The target is an Activator of Hsp90 ATPase homologue 1/2-like C-terminal domain-containing protein from Chitinophaga, or possibly one domain of it: MRKLFIEKAIIIDAHISDVWKVLTDPQLNKQWIQEWWPELETLEADWRPGGHVVWKLKDGQTGADGKVTIADPYTMLSFSFRINEPNTSKQEIITYKLEERDNHTYLLVTVGDYGDTPEHELCYPGAVESWDLSLPKIKALSEK

The starting binder is a nanobody (VHH): EVQLVESGGGLVQAGGSLRLSCVASGITFGFIRQAWYRQPPGNERDWVATITSSGTSYADSVKGRFTVSRDNAKNTLYLQMNSLEPEDTATYYCWDFSYRIWGQGTLVTVSS

Predicted starting complex, target first:
Amino acid sequence: MRKLFIEKAIIIDAHISDVWKVLTDPQLNKQWIQEWWPELETLEADWRPGGHVVWKLKDGQTGADGKVTIADPYTMLSFSFRINEPNTSKQEIITYKLEERDNHTYLLVTVGDYGDTPEHELCYPGAVESWDLSLPKIKALSEK
Amino acid sequence: EVQLVESGGGLVQAGGSLRLSCVASGITFGFIRQAWYRQPPGNERDWVATITSSGTSYADSVKGRFTVSRDNAKNTLYLQMNSLEPEDTATYYCWDFSYRIWGQGTLVTVSS
């Protein structure tokens, strides 16, 4: 199998705690997730190692679920994203790394592995586009 | 390469009907969650209808008038639109959640 990861970085003109809040607060993260997933109602998450992460949809169904593996406040957050669909086991690990740089916040988003199966690899281009839509919104929300 | 291609749009009088199709290619259609969206002129995309393995759901503005369905053997998603109103004028897009892919759209114009 070949490794296939999304790896995108942005510089945000905001304090690291504001960026962390935009990533983790359900009233804020809903806004940038909805850029690619308009059906999202809320992200219910327990942001501690071993905590559950659930993407709830407007029709009352669970769209995806996952578990937190790393939650190091203001530094690193890593959790799984598994589509809640029958007959699929596709799962990505989403990792946020934050670093303060000269009065800015550096945010690195890593998502994958999309290369574990040929079927999963077909999801990679759409996932890249979804992060291209979300990252500018994360920046804008953080800088308010 | 995965593609979604919409068709069936056009000009129709208020009160009329249209059936939109969205054909998938480049994949084995094992679609679990698919949706129709629309973008009225000068506005953002709005959700219209969703179909899953467990059922369908609709935006309030189209309930009772629109029906989403699919034929997995033909890799095709459908939107039956009845009792069309001028407010339904938009470019209609299909969306596949699993692949996070949009079609290119088909224009529906409803005249009064």

The site combines a nonpolar group of target residues (W36, W37, P38 and I83), a helical surface running from E119 to S130, and loops bearing acidic E39, D59 and E85. Residues are numbered sequentially along each chain, not by an antibody scheme. All structures and changes in binding here are a computational model's predictions, not observations. Each mutant is made from the current lead, the best design so far, and compared with it.

## Position 99

What does Y to L at position 99, in CDR3, do? The mutant is less likely to bind, by the model. Y99 rests against target L122 and C123. Leucine may cover them less well, but the mutant has no reliable pose to confirm this.

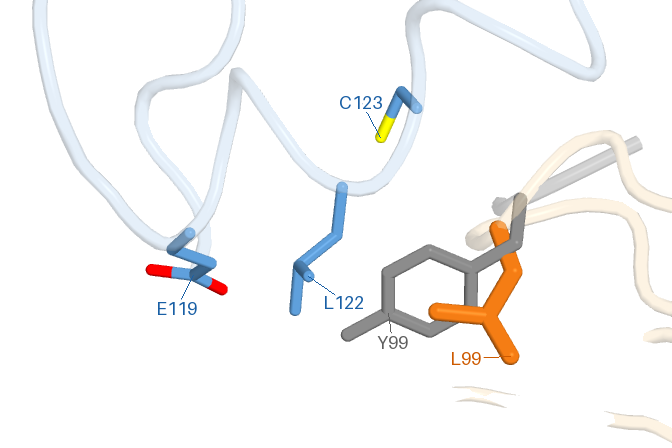
Y to L at position 99, with the old side chain gray, the new one orange, and target E119, L122 and C123 blue. Here and below, any dashes link polar atoms that lie close in one sampled model; the discussion ignores those that don't recur across predictions.

## Position 33

What follows from R to W at position 33, in CDR1? The model makes binding far less likely. R33 forms salt bridges with target E39 and D59, hydrogen-bonds to Q61 and touches L57. Tryptophan's placement is uncertain, but losing a positive charge between acidic residues is a plausible cost.

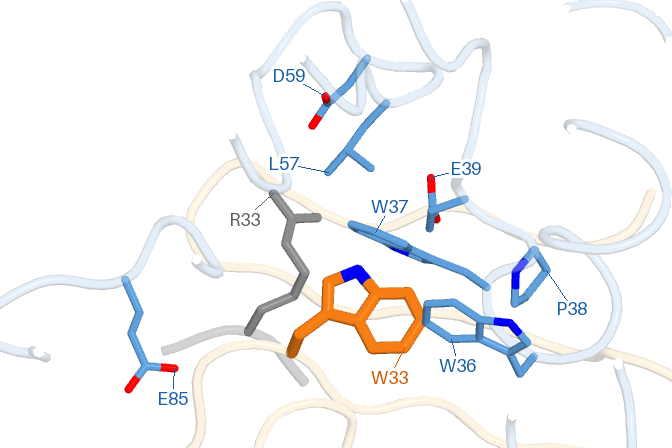
R to W at position 33, with target E39, L57 and D59.

## Positions 50 and 95

How do T to Y at position 50 (CDR2) and W to I at position 95 (CDR3) fare together? This mutant is far less likely to bind, by the model. T50 hydrogen-bonds to target E39, while W95 grazes target W36 and E39. No dependable pose emerges, and neither substitution can be blamed alone.

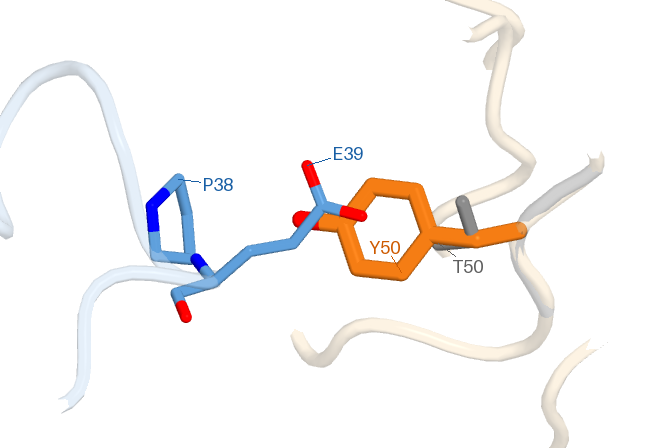
T to Y at position 50, laid onto the earlier design's pose, with target P38 and E39.

## Positions 26 and 32

What about G to W at position 26 with I to V at position 32, both in CDR1? By the model, binding is about as likely as before, and the current lead stays. G26 skims target L122, and tryptophan finds no lasting contact. Valine keeps isoleucine's contact with target E85 and adds P86, without evident gain for the pair.

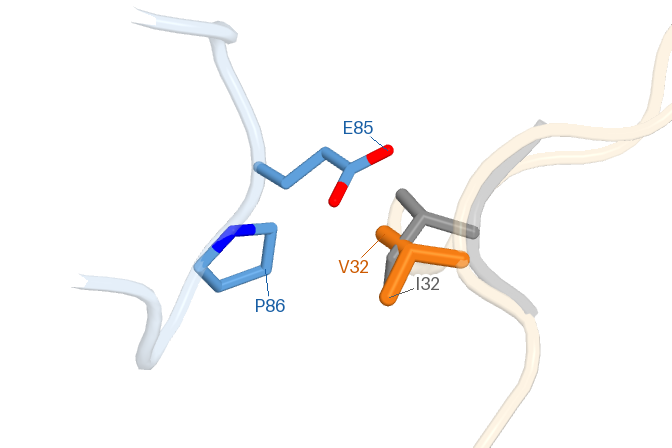
I to V at position 32, with target E85 and P86.

## Positions 32 and 52

What comes of I to Y at position 32 with T to N at position 52, in CDR2? The mutant is more likely to bind, by the model, and becomes the current lead. Tyrosine lies against target E85, as isoleucine does. Where T52 only brushes target Q61, the N52 amide makes a hydrogen bond. That may help, though the two effects cannot be separated.

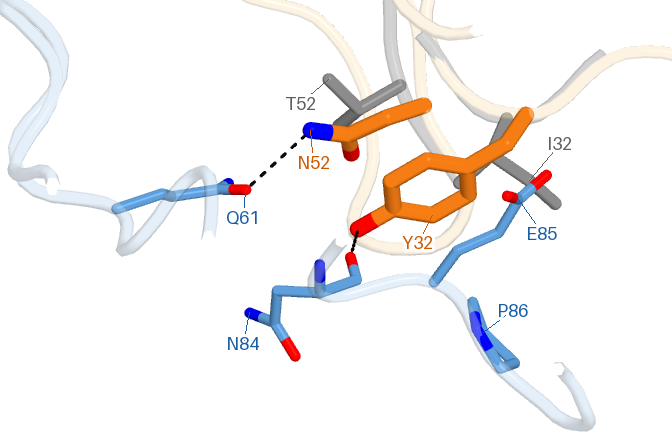
I to Y at position 32 and T to N at position 52, with target Q61, N84, E85 and P86.

## Position 100

How does R to W at position 100, in CDR3, turn out? Binding becomes far less likely in the model. R100 lies along target W36, G126 and A127 and hydrogen-bonds to S130. The mutant cannot be placed with confidence, but a rigid ring may be a poor substitute for a flexible chain with a polar tip.

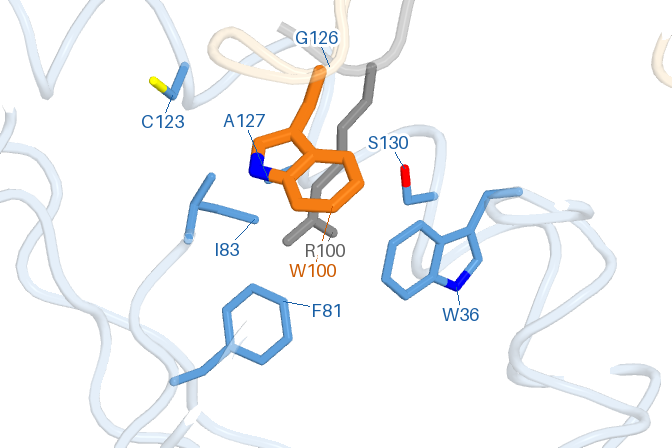
R to W at position 100, with target W36, G126, A127 and S130.

## Position 99

What happens with Y to W at position 99? The model finds this mutant less likely to bind. Tryptophan still meets target L122 and C123, but other contacts shift. Binder R100 trades its hydrogen bond to target S130 for a salt bridge with E92, binder N52 switches from target Q61 to D59, and binder Y37 gains a hydrogen bond to the target's E39 backbone. The larger ring may seat the nanobody less favorably.

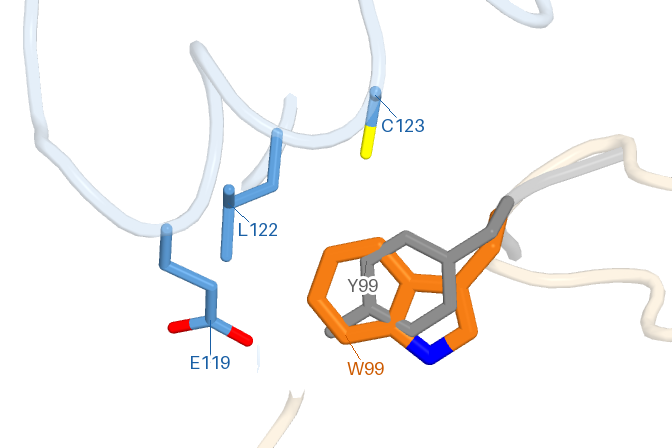
Y to W at position 99, with target E119, L122 and C123.

## Position 99

And Y to R at position 99? By the model, it is far less likely to bind. The contacts with target L122 and C123 disappear, and arginine sits near target K90, where like charges probably repel. Binder R100 also loses its hydrogen bond to target S130.

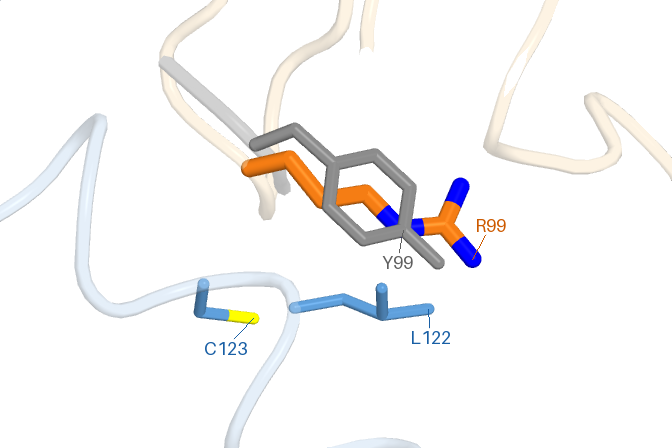
Y to R at position 99, with target L122 and C123.

## Positions 97 and 99

What results from F to Y at position 97 with Y to I at position 99, both in CDR3? The pair is predicted to be far less likely to bind. In the current lead, F97 nestles against target W37 and I83, and Y99 against target L122 and C123. A hydroxyl in nonpolar surroundings or the lost ring at 99 could hurt, but no trustworthy pose settles the matter.

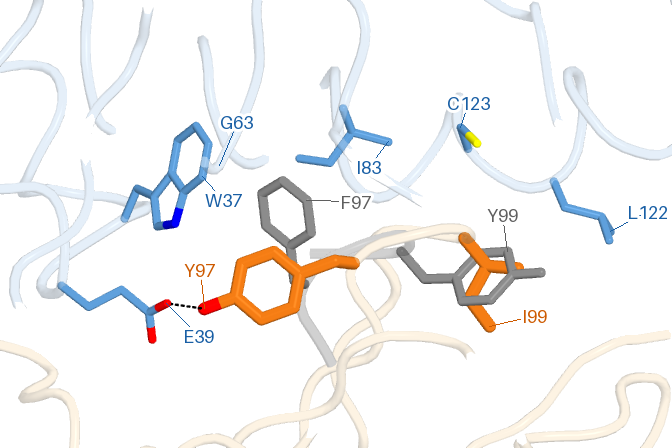
F to Y at position 97 and Y to I at position 99, with target W37, I83, L122 and C123.

## Positions 57 and 97

What do S to F at position 57, in CDR2, and F to L at position 97 bring? The mutant is more likely to bind, by the model, and both substitutions join the current lead. S57 hardly reaches target D59, whereas phenylalanine lies against D59 and Q61. L97 keeps the contacts with target W37 and I83 and adds W36. Either the wider coverage or a better nonpolar fit could be responsible.

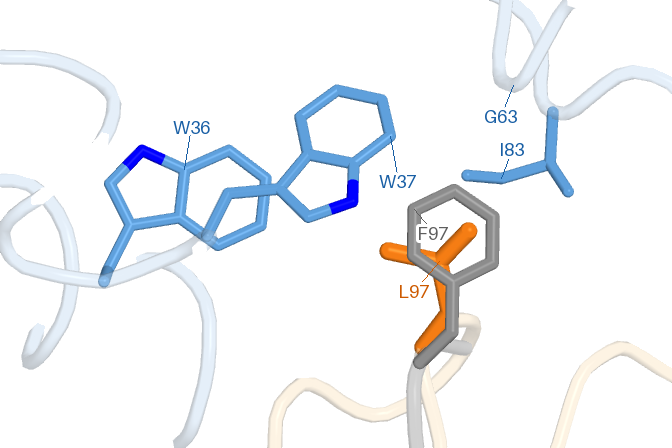
F to L at position 97, with target W36, W37 and I83.

## Position 99

How does Y to V at position 99 compare? Binding is less likely, according to the model. Valine touches target L122 but not C123, suggesting it is too short. Elsewhere, binder Y37 gains a hydrogen bond to target E39 and binder W47 meets target E39 and K58, while binder R33 stops packing against E39.

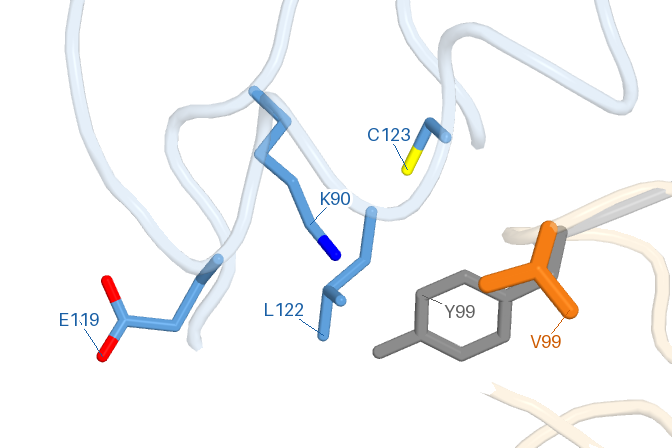
Y to V at position 99, with target K90, E119, L122 and C123.

## Positions 32 and 52

What is the effect of Y to D at position 32 with N to R at position 52? The model rates the mutant less likely to bind. R52 replaces the hydrogen bond to target Q61 with simple contact and forms a salt bridge with D59. D32 touches target P86 as well as E85, putting acid beside acid, and binder R33 loses its packing against target E39. These costs may outweigh the new bridge.

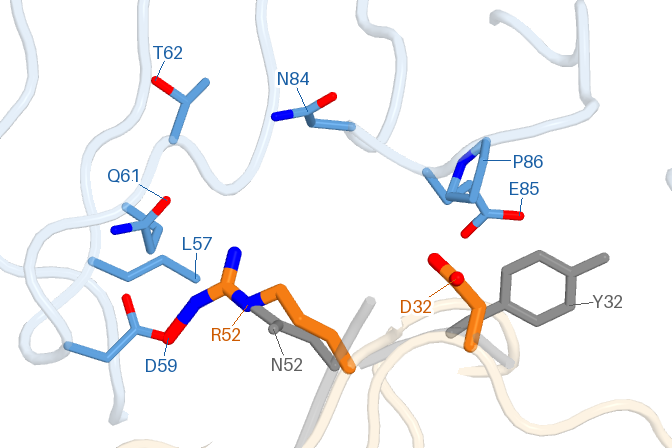
Y to D at position 32 and N to R at position 52, with target D59, Q61, E85 and P86.

## Positions 32 and 57

What about Y to L at position 32 with F to I at position 57? This pair is far less likely to bind, by the model. L32 still meets target E85, but I57 keeps only target D59, losing Q61. Binder R33 no longer lies against target E39. Aromatic breadth may matter at either position, or both.

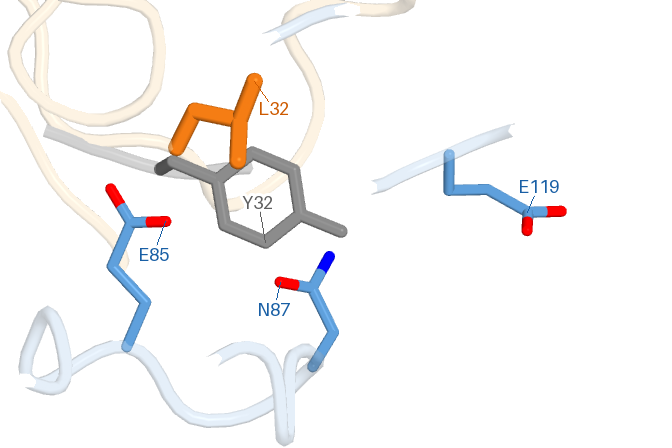
Y to L at position 32, with target E85, N87 and E119.

## Position 35

What does A to Y at position 35, in CDR1, do? It makes binding far less likely in the model. Alanine scarcely reaches target E39, while tyrosine presses against it and forms a hydrogen bond. However, packing is lost between binder R33 and target E39, and between binder W102 and target P38. The added bulk seems to displace its neighbors.

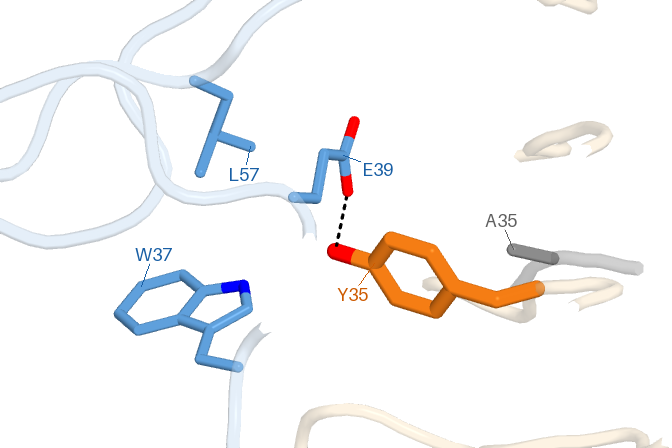
A to Y at position 35, with target W37, E39 and L57.

## Positions 32 and 100

How do Y to W at position 32 and R to F at position 100 fare? By the model, the mutant is far less likely to bind. W32 extends from target E85 to N84 and P86. F100 keeps arginine's packing partners and adds target F81 and I83, but cannot hydrogen-bond to S130. Losing arginine's polar tip may outweigh the extra contact, though W32 could share the blame.

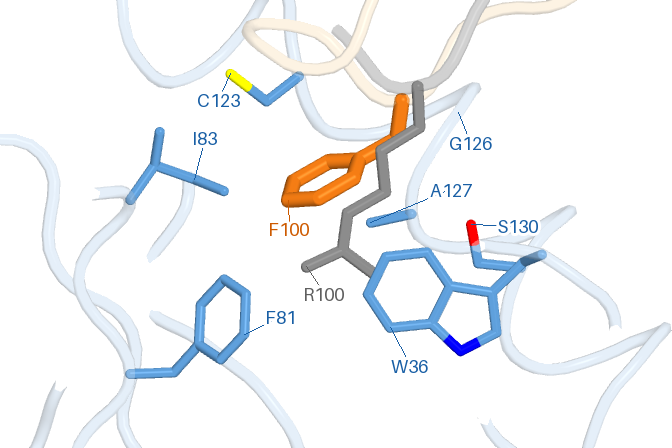
R to F at position 100, with target W36, F81, I83 and S130.

## Positions 53 and 99

What follows from S to R at position 53, in CDR2, with Y to K at position 99? The model judges binding far less likely. Position 53 still touches target P86, and position 99 target L122 and C123. Target E39 gains contact with binder Y37 and W47 while losing its packing with binder R33. These contacts do not explain so large a drop.

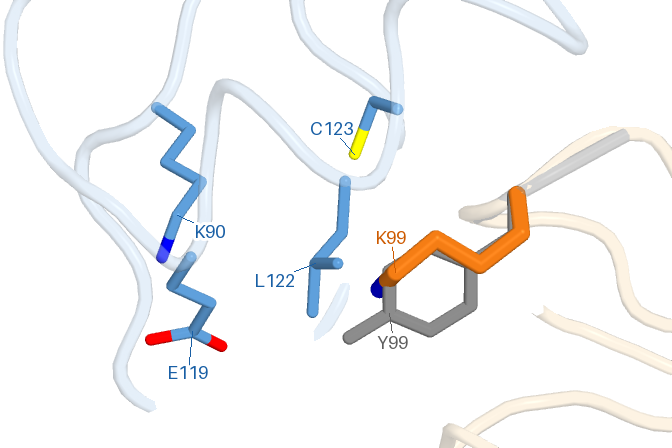
Y to K at position 99, with target K90, E119, L122 and C123.

## Position 53

What happens with S to G at position 53? The mutant is more likely to bind, by the model, and becomes the current lead. Serine's contact with target P86 goes, while binder W95 gains contact with target P38 and a hydrogen bond to E39. Glycine's small size or flexibility may let the nanobody settle differently.

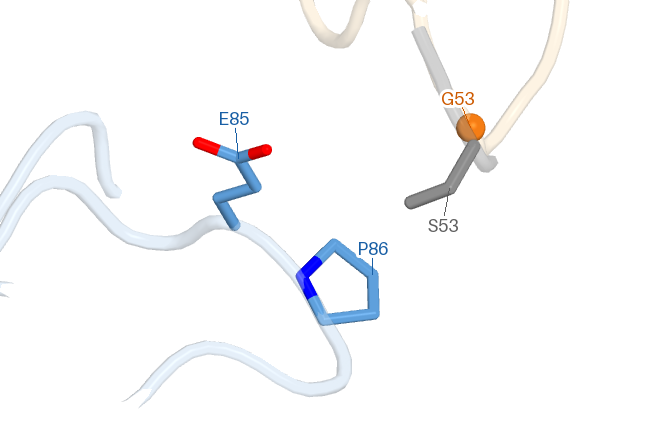
S to G at position 53, with target E85 and P86.

## The resulting design

The best design overall is: EVQLVESGGGLVQAGGSLRLSCVASGITFGFYRQAWYRQPPGNERDWVATINGSGTFYADSVKGRFTVSRDNAKNTLYLQMNSLEPEDTATYYCWDLSYRIWGQGTLVTVSS

It carries I to Y at position 32, T to N at position 52, S to G at position 53, S to F at position 57 and F to L at position 97. By the model, it is far more likely to bind than the start, and its interface is confidently predicted.

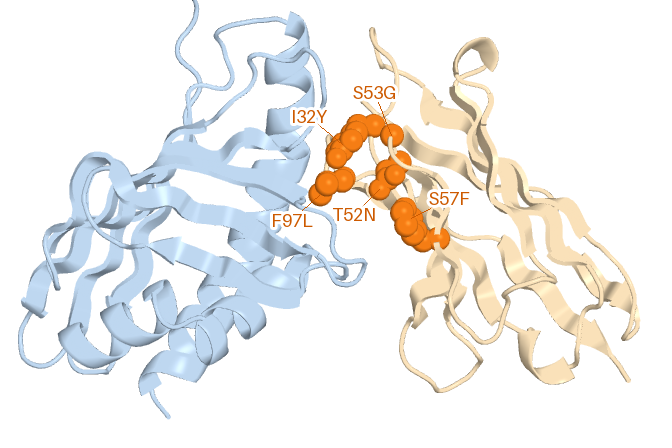
The final complex, with the target pale blue, the binder pale orange and side chains that differ from the start as orange spheres.

## What this target wants

The predictions favor keeping three original binder residues: R33 for its charge between target E39 and D59, Y99 for its fit against target L122 and C123, and R100 for lying along target W36 while hydrogen-bonding to S130. Every mutant that replaces one of them fares worse.

They also favor nonpolar L97 against target W37 and I83, and aromatic Y32 along target I83 to P86, with a hydrogen bond to the N84 backbone. These share credit with binder F57 and N52, respectively, although neither partner is a prominent contact in the final complex. Glycine is favored at binder position 53, apparently through an indirect effect.

The predictions argue against bulky tyrosine at binder position 35, positive charge at 99 and aromatic rings at 100. A new contact is worth judging by what it displaces elsewhere in the interface.